The binder, an antibody Fv, covered a helix of a FeoB small GTPase domain-containing protein from Bacillales, together with the loop that followed it and the strands and loops alongside. This surface mixed hydrophobic side chains with acidic groups, small hydroxyl-bearing residues and exposed backbone.

Target sequence: MTQSYCILGNPNVGKTSLFNALTGSYEYIGNWSGVTVEKKVGKLKDNVGDLVDLPGIYDLSPISKDETVVTDYLMSTSFTGMINIIDACQLKRNLNLTIQLMELNKPTIIGLNM

Starting Fv: VH: QVQLKQSDAELVKPGASVKISCKASGYTFTSSLMHWVKQKPEQGLDWIGYIYPRYGNTKYNEKFKDKVTLTADKSSSTASMHLNSLTSEDSAVYFCKRQRGPLEYWGQGTTLTVSS VL: DILMTQSHKFMSTSVGDRVSITCKASQDILHFLAWYQQKPGRSPKVLIYSADNRYTGVPDRFTGSGSGTDFTLTISNVQSEDLTDYFCQQQFNYPWTFGVGTKLELK

This is the structural model for those sequences.
């Protein structure tokens, strides 16, 4: 069975570095439909599945193009689980998104970045 | 249990407008997307668009953007599709579909017949 | 728009047989493909999501495979209730698009 994960968090929390560390190669690089927001899908190491790189956002309200992409993906797409990266130095701001993500009732790994 | 009850079949004249409704129950209406799909015999299925009831935002297939307006009424848990300037090409069965990840629940369909 | 092609509109089979229905995408859609079954006068029913994940309650005889551009729905040990319409849908990019379907008929 194909396993699919997504990675997300607030802007500038080190998501790109973790994405690169978790993946061995890209399966796809392009744009999300109808917008100039980069879409990256990587192959997870140890043949676990794929990892979808979602834009950095502060909450799920679809106001910006980035928030719309994330909210659309999370509500429309089947995935196994989420990796939510948070900045330990800005917990209150970061946890706003985390609380909203927990309402989706999907397996979630919290990654702390210092 | 999830239920999507669509409005009854419609027989309308060319040039008219129609509203097809989809009343949701058995889940939190604002927590899922509501998609709309058109099906003509022999021509297959066309995705029309969706509305997210929580915020009212929509996405449309370009093919339908000037034909269709999607709305959602949170107080009645009802999504609606308004079709304008009807022609015979609009005759089809229209489905609402609740989508939350892989979880799909389809309404029973509403048959629209546009005839002079 | 991503074109989904099912090359066979009709396929003939017998109860107990193994049949494979194919679907081709006009571009790489990775694994973002669903298979549906639809009986006359009824709403579509999802069988497979993400190319190879069986939806809850779908019998083991339904198997999805493929990735990229070429996808297959295989029905092993065909039952009489399986003699109906099957179509694919890509969920990679909007607008979502469907194959025109393959009707499975009794030989």
């Amino acid at each position: 069975m194909t396993q699919s994960y997504c990675i997300l968090g607030n802007p500038n929390v080190g998501k790109t570095s973790l994405f690169n560390a978790l993946t061995g190669s890209y399966e796809y690089i392009g744009n999300w439909s109808g917008v100039t927001v980069e879409k990256k899908v990587g192959k997870l190491k140890d043949n676990v599945g794929d990892l979808v790189d979602l834009p950095g956002i502060y909450d799920l309200s679809p106001i910006s193009k980035d928030e719309t992409v994330v909210t659309d993906y999370l509500m429309s797409t089947s995935f196994t689980g989420m990796i939510n990266i948070i900045d330990a130095c800005q917990l209150k701001r970061n946890l706003n998104l985390t609380i909203q993500l927990m309402e989706l009732n999907k397996p979630t790994i919290i990654g702390l970045n210092m | 249990q999830v239920q999507l009850k669509q409005s009854d079949a419609e027989l309308v004249k060319p040039g008219a407008s129609v509203k097809i409704s989809c009343k949701a129950s058995g889940y939190t209406f604002t927590s899922s997307l509501m998609h709309w799909v058109k099906q003509k015999p022999e021509q297959g299925l066309d995705w029309i668009g969706y509305i997210y009831p929580r915020y009212g935002n929509t996405k449309y297939n370009e093919k339908f953007k000037d034909k269709v307006t999607l709305t959602a009424d949170k107080s009645s848990s009802t999504a609606s599709m308004h079709l304008n300037s009807l022609t015979s090409e609009d005759s089809a069965v229209y489905f609402c579909k609740r989508q939350r990840g892989p979880l799909e629940y389809w309404g029973q369909g509403t048959t629209l017949t546009v005839s002079s | 728009d991503i074109l989904m092609t099912q090359s066979h509109k009709f396929m003939s089979t017998s109860v107990g047989d193994r049949v494979s229905i194919t679907c081709k995408a006009s571009q790489d859609i990775l694994h973002f493909l669903a298979w549906y079954q639809q009986k006359p006068g009824r709403s579509p029913k999802v069988l497979i999501y993400s190319a190879d994940n069986r939806y809850t309650g779908v019998p083991d005889r339904f198997t999805g495979s493929g990735s990229g551009t070429d996808f297959t729905l295989t029905i092993s040990n065909v039952q009489s209730e399986d003699l109906t319409d099957y179509f694919c849908q890509q969920q990679f990019n909007y607008p979502w698009t469907f194959g025109v379907g393959t009707k499975l008929e009794l030989k």

All structures and binding outcomes described here were computed, and none was measured. Residues were numbered sequentially along each chain, and those of the binder are marked VH or VL. Each mutant was compared with its parent, the best design up to that point.

## Mutant 1

The substitutions VH Y50→K, VL L30→F and VL Y94→E were together predicted to impair binding. Both tyrosines had hydrogen-bonded to target D72, while VL L30 had rested against target E27 and V41. The mutant could not be placed reliably, so repulsion between the new glutamate and target D72 remained only a possible cause.

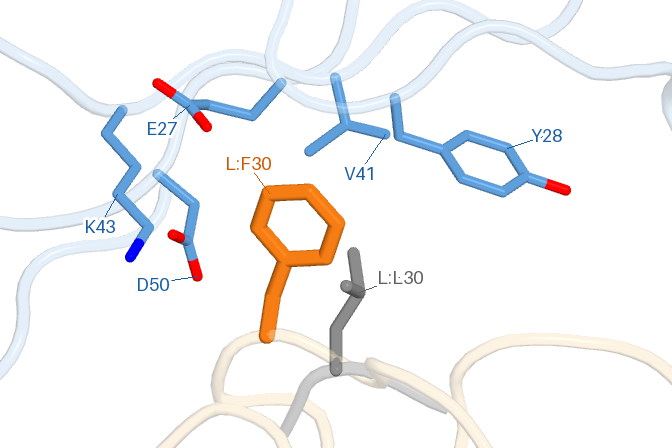
VL L30→F near target E27, Y28 and V41, with the old side chain in gray, the new in orange and target residues in blue. Throughout, dashed lines are the polar contacts of just the one model drawn; the text counts only contacts that most of the models share.

## Mutant 2

With VH Y50→H, VH Y55→H and VL D52→M, the modelled interface deteriorated sharply, and no dependable complex emerged. In the parent, these residues had engaged target D72, S61/P62 and M1/T2, respectively. The smaller histidines may have fallen short of their partners, and methionine could not reproduce aspartate's hydrogen bonding.

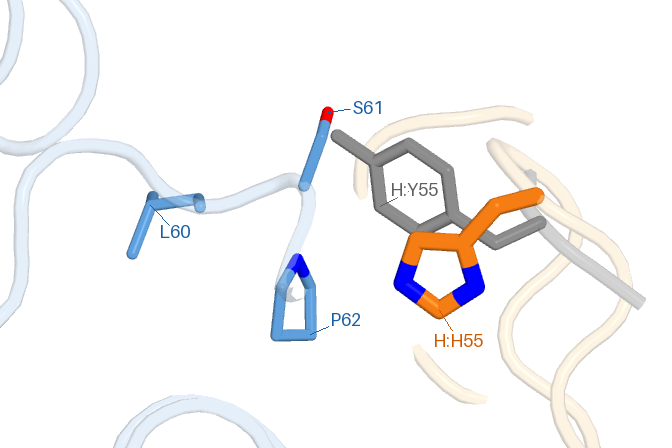
VH Y55→H beside target L60, S61 and P62.

## Mutant 3

Combining VH S31→I, VL D52→Y and VL Y94→R was predicted to improve binding, and this mutant became the parent. VL R94 formed a salt bridge with target D72 in place of the tyrosine's hydrogen bonds to D72 and S76, while its backbone still bonded to target S33. VH I31 lay against target E103, whereas the serine had only grazed target M75. VL Y52 touched target T2 without the former hydrogen bonds.

Elsewhere, VH H35 gained hydrogen bonds to target M75 and S76, and VH G101 lost its backbone bond to target M75. Charge pairing plausibly contributed to the gain, although no substitution was isolated here.

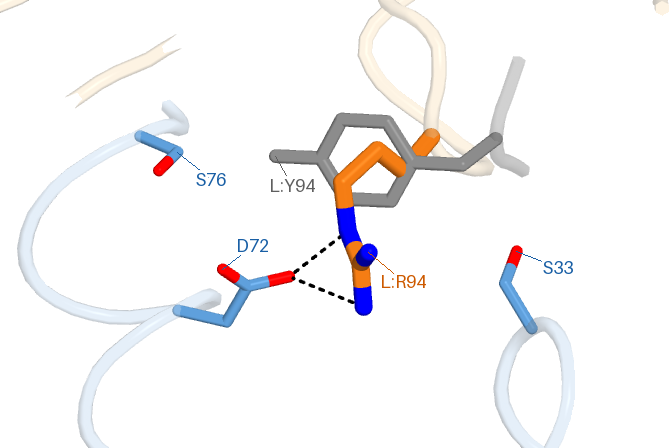
VL Y94→R with target S33, D72 and S76.

## Mutant 4

VH Y55→H, VH E104→Y and VL W96→I were expected to hurt considerably. VH Y55 had covered target S61 and P62, VL W96 had covered target S76 and T77, and VH E104 had scarcely reached target S78. Shrinking the two aromatic residues may have loosened the fit, but the new arrangement was too uncertain to confirm this.

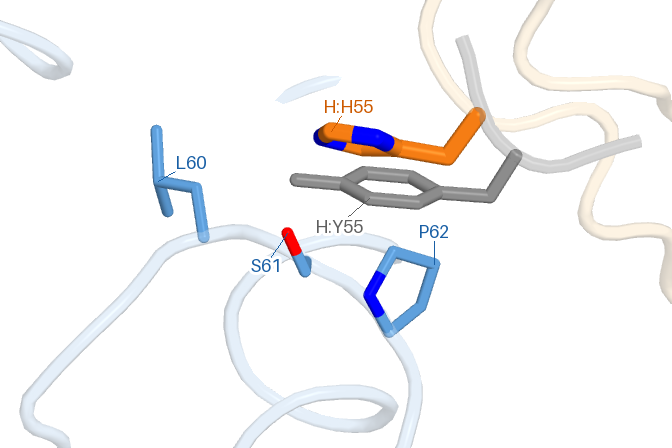
VH Y55→H at the target loop containing L60, S61 and P62.

## Mutant 5

The modelled interface deteriorated markedly after VH P102→Y, VL Y49→R and VL R94→N. The parent residues had met target K106, S78/F79 and S33/D72, respectively. No trustworthy placement was found, though a neutral asparagine could not have retained the salt bridge to target D72.

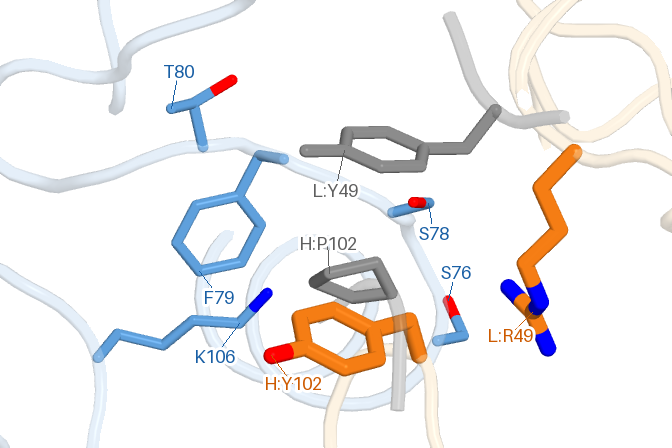
VL Y49→R and VH P102→Y around target S78, F79 and K106.

## Mutant 6

Together, VH R54→S, VH Y55→W and VH Q99→R were predicted to impair binding severely, leaving the geometry unresolved. Serine removed the charge that had paired with target E103. The larger residues may also have crowded target S61/P62, where the tyrosine had sat, and target T77/S78, where the glutamine had hydrogen-bonded.

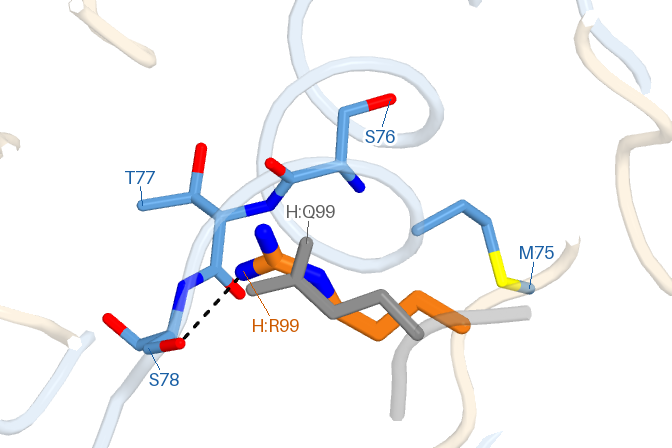
VH Q99→R beside target M75, S76, T77 and S78.

## Mutant 7

VL Y52→F left predicted binding essentially unchanged, and the parent was retained. Either ring rested on target T2, suggesting that the tyrosine hydroxyl contributed little.

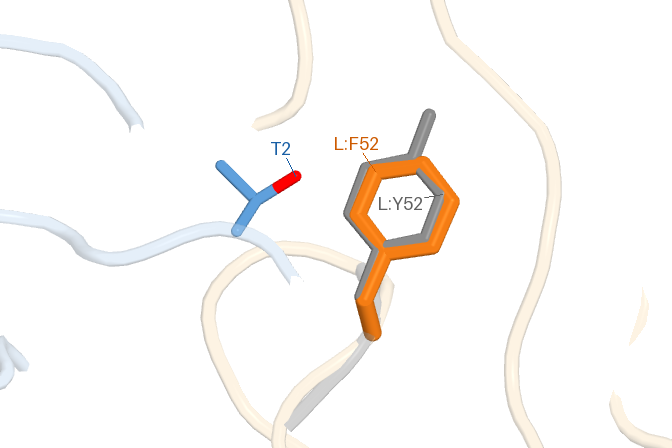
VL Y52→F next to target T2.

## Mutant 8

The modelled interface improved with VH G101→N alone, which was carried forward. Glycine had offered only a backbone hydrogen bond to target S78. Asparagine bonded to the backbone of target T77 and F79 and nestled against target S78, F79 and K106. Its short amide apparently suited the loop's exposed peptide groups well enough to outweigh losses elsewhere, including the bond between VH R100 and target L104.

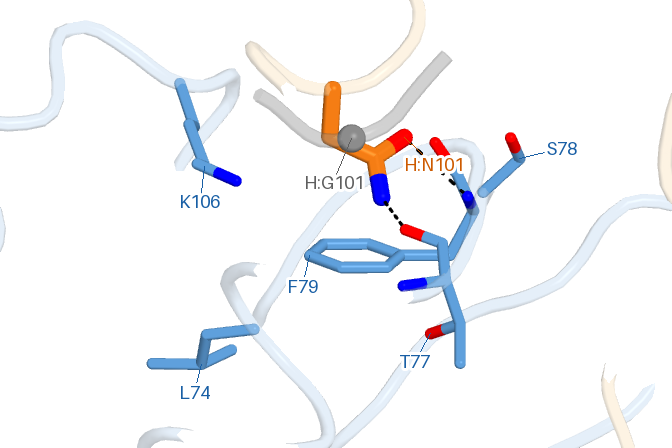
VH G101→N among target T77, S78, F79 and K106.

## Mutant 9

Pairing VH Y50→R with VL S50→D was expected to hurt greatly. The tyrosine had both leaned on and hydrogen-bonded to target D72, while the serine had brushed target S4 and S78. Without a credible model the cause remained open, but offering another positive charge near target D72 was evidently no guarantee of a gain.

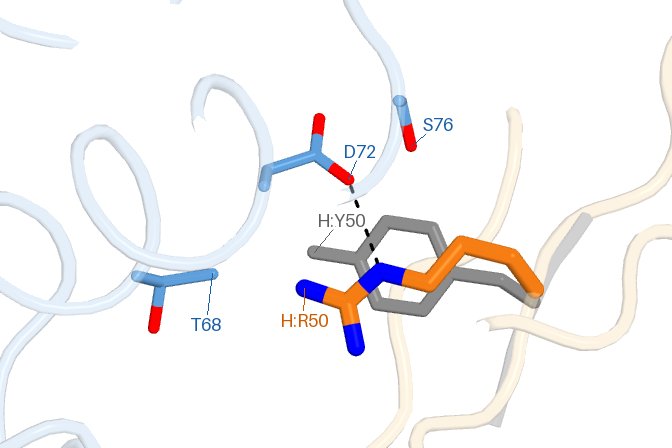
VH Y50→R near target T68, D72 and S76.

## Mutant 10

VH Y52→W and VH R100→Q were jointly expected to help, and both passed into the parent. Tryptophan kept the tyrosine's contacts with target P62, T71 and M75 and extended to target L60 and S61. Glutamine hydrogen-bonded to the backbone of target N105, a residue that arginine had simply rested against. Broader packing, the new bond or both may have offset the loss of the salt bridge between VH R54 and target E103.

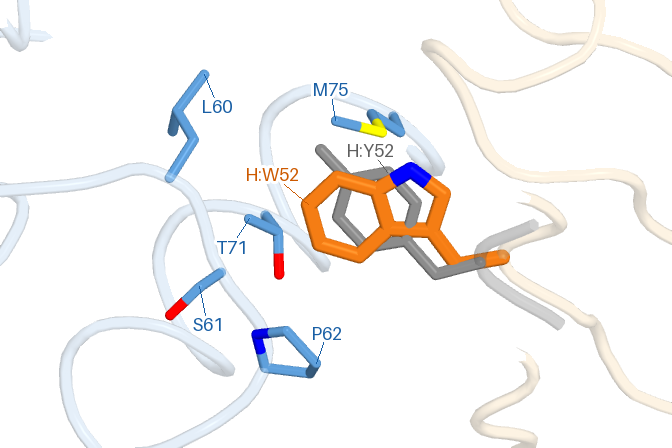
VH Y52→W with target L60, S61, P62, T71 and M75.

## Mutant 11

Introducing VH P102→L, VL F92→D and VL W96→I was predicted to impair binding. Leucine gained contact with target S78 and F79, and aspartate formed a salt bridge with target K39. However, aromatic packing against target Y28 disappeared, isoleucine largely withdrew from target S76 and T77, and VH H35 lost its hydrogen bonds to target M75 and S76. These losses seemed to outweigh the additions.

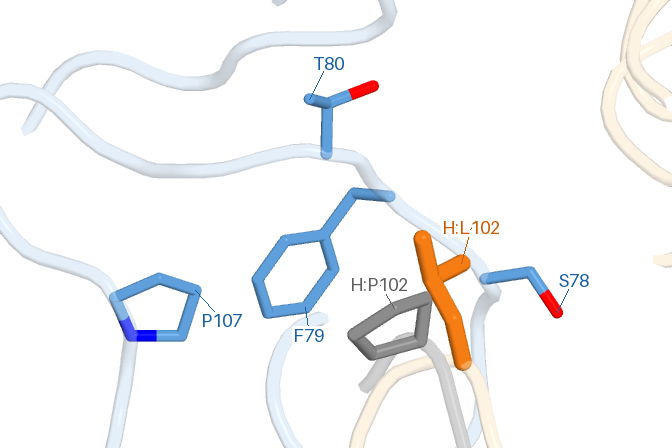
VH P102→L near target S78, F79 and P107.

## Mutant 12

With VH Y55→R alone, the modelled interface deteriorated. Tyrosine had lain over target S61 and P62 and bonded to the backbone of target L60, whereas arginine met target I63 instead. VH W52 also lost contact with target L60, T71 and M75, suggesting that the tyrosine helped to seat its neighbour.

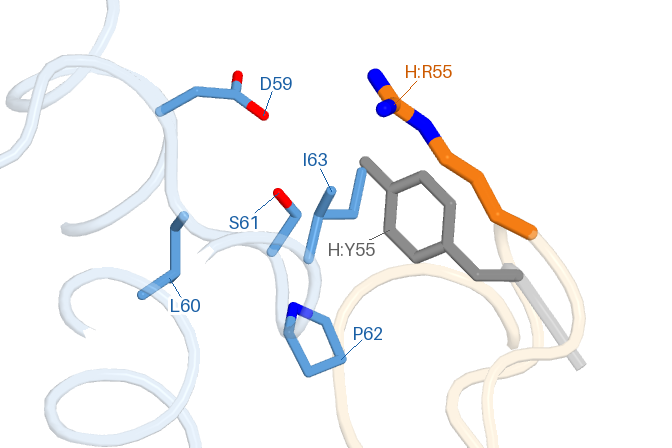
VH Y55→R along the target segment from D59 to I63.

## Mutant 13

VH Y55→R combined with VL Q91→D was expected to hurt. Aspartate preserved the glutamine's contacts with target T77 and S78. Arginine now hydrogen-bonded to target S61 but again failed to replace the ring's packing, the likelier source of the decline. A new salt bridge between VH K59 and target D72 did not rescue the mutant.

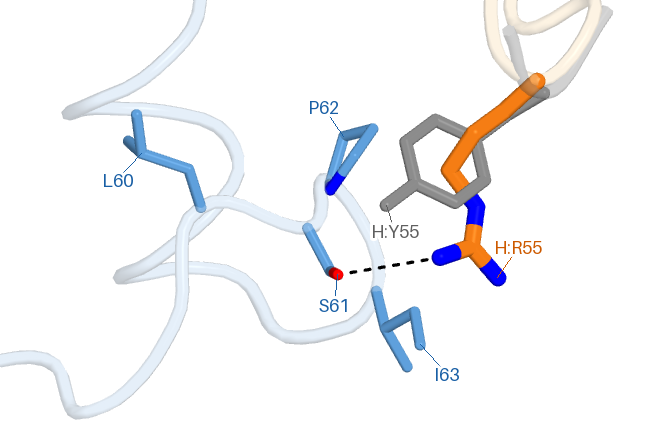
VH Y55→R beside target L60, S61, P62 and I63.

## Mutant 14

The reversions VH N101→G and VL R94→Y were predicted to impair binding substantially, and no reliable complex was obtained. They removed both the amide that had bonded to target T77 and F79 and the charge that had paired with target D72. The result agreed with mutants 3 and 8, although the two effects could not be separated.

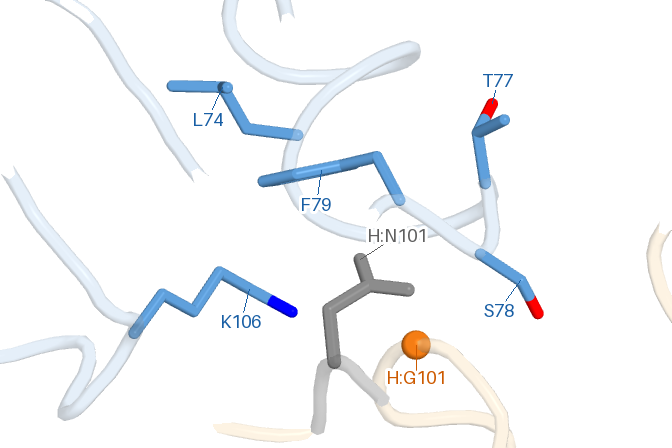
VH N101→G near target T77, S78, F79 and K106.

## Mutant 15

Reverting VL Y52→D made little difference to predicted binding, so tyrosine was kept. Aspartate recovered its hydrogen bonds to target T2 and its contact with target M1, perhaps gaining little over its interactions with water. This tolerance suggested that the improvement in mutant 3 had come from one or both of the other substitutions.

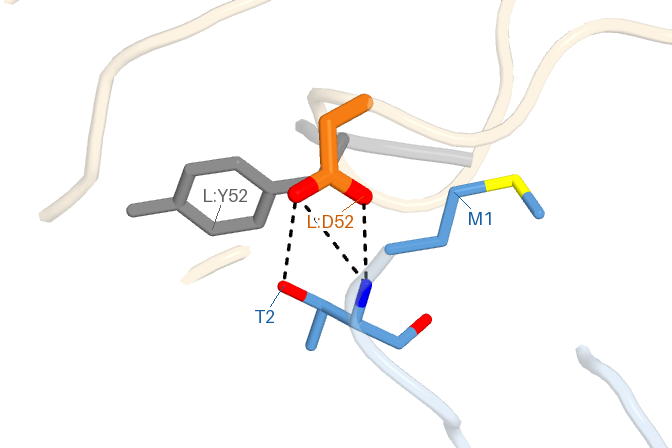
VL Y52→D with target M1 and T2.

## The resulting design

Mutant 10 was the best design overall, with a confidently modelled interface and far better predicted binding than the starting Fv. It carried VH S31→I, Y52→W, R100→Q and G101→N, together with VL D52→Y and Y94→R.

Final Fv: VH: QVQLKQSDAELVKPGASVKISCKASGYTFTISLMHWVKQKPEQGLDWIGYIWPRYGNTKYNEKFKDKVTLTADKSSSTASMHLNSLTSEDSAVYFCKRQQNPLEYWGQGTTLTVSS VL: DILMTQSHKFMSTSVGDRVSITCKASQDILHFLAWYQQKPGRSPKVLIYSAYNRYTGVPDRFTGSGSGTDFTLTISNVQSEDLTDYFCQQQFNRPWTFGVGTKLELK

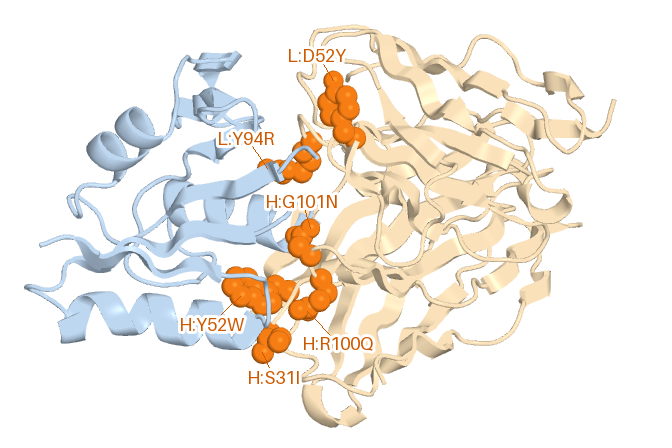
The final complex, with the target in pale blue, the binder in pale orange and side chains that differ from the start as orange spheres.

## What the predictions favored

The predictions favored aromatic coverage of the target's L60–P62 loop and the adjacent T71 and M75, supplied by tyrosine at VH 55 and tryptophan at VH 52. Target D72 was best served by arginine at VL 94 alongside tyrosine at VH 50. Along target M75–F79, the preferred partners were neutral hydrogen-bonding residues, most clearly asparagine at VH 101, supported by VH H35, VH Q99 and VL Q91 and by the rings of VL Y49 and VL W96. The evidence for VH W52 and VL R94, as for VH I31 and VH Q100, came only from combined substitutions.

VL 52 accepted tyrosine, phenylalanine or aspartate. The clearest substitution to avoid was arginine at VH 55, and every combination that replaced VH Y50, VH Y55, VL R94 or VL W96 also lowered predicted binding. On this surface, new salt bridges did not appear to compensate for lost aromatic packing.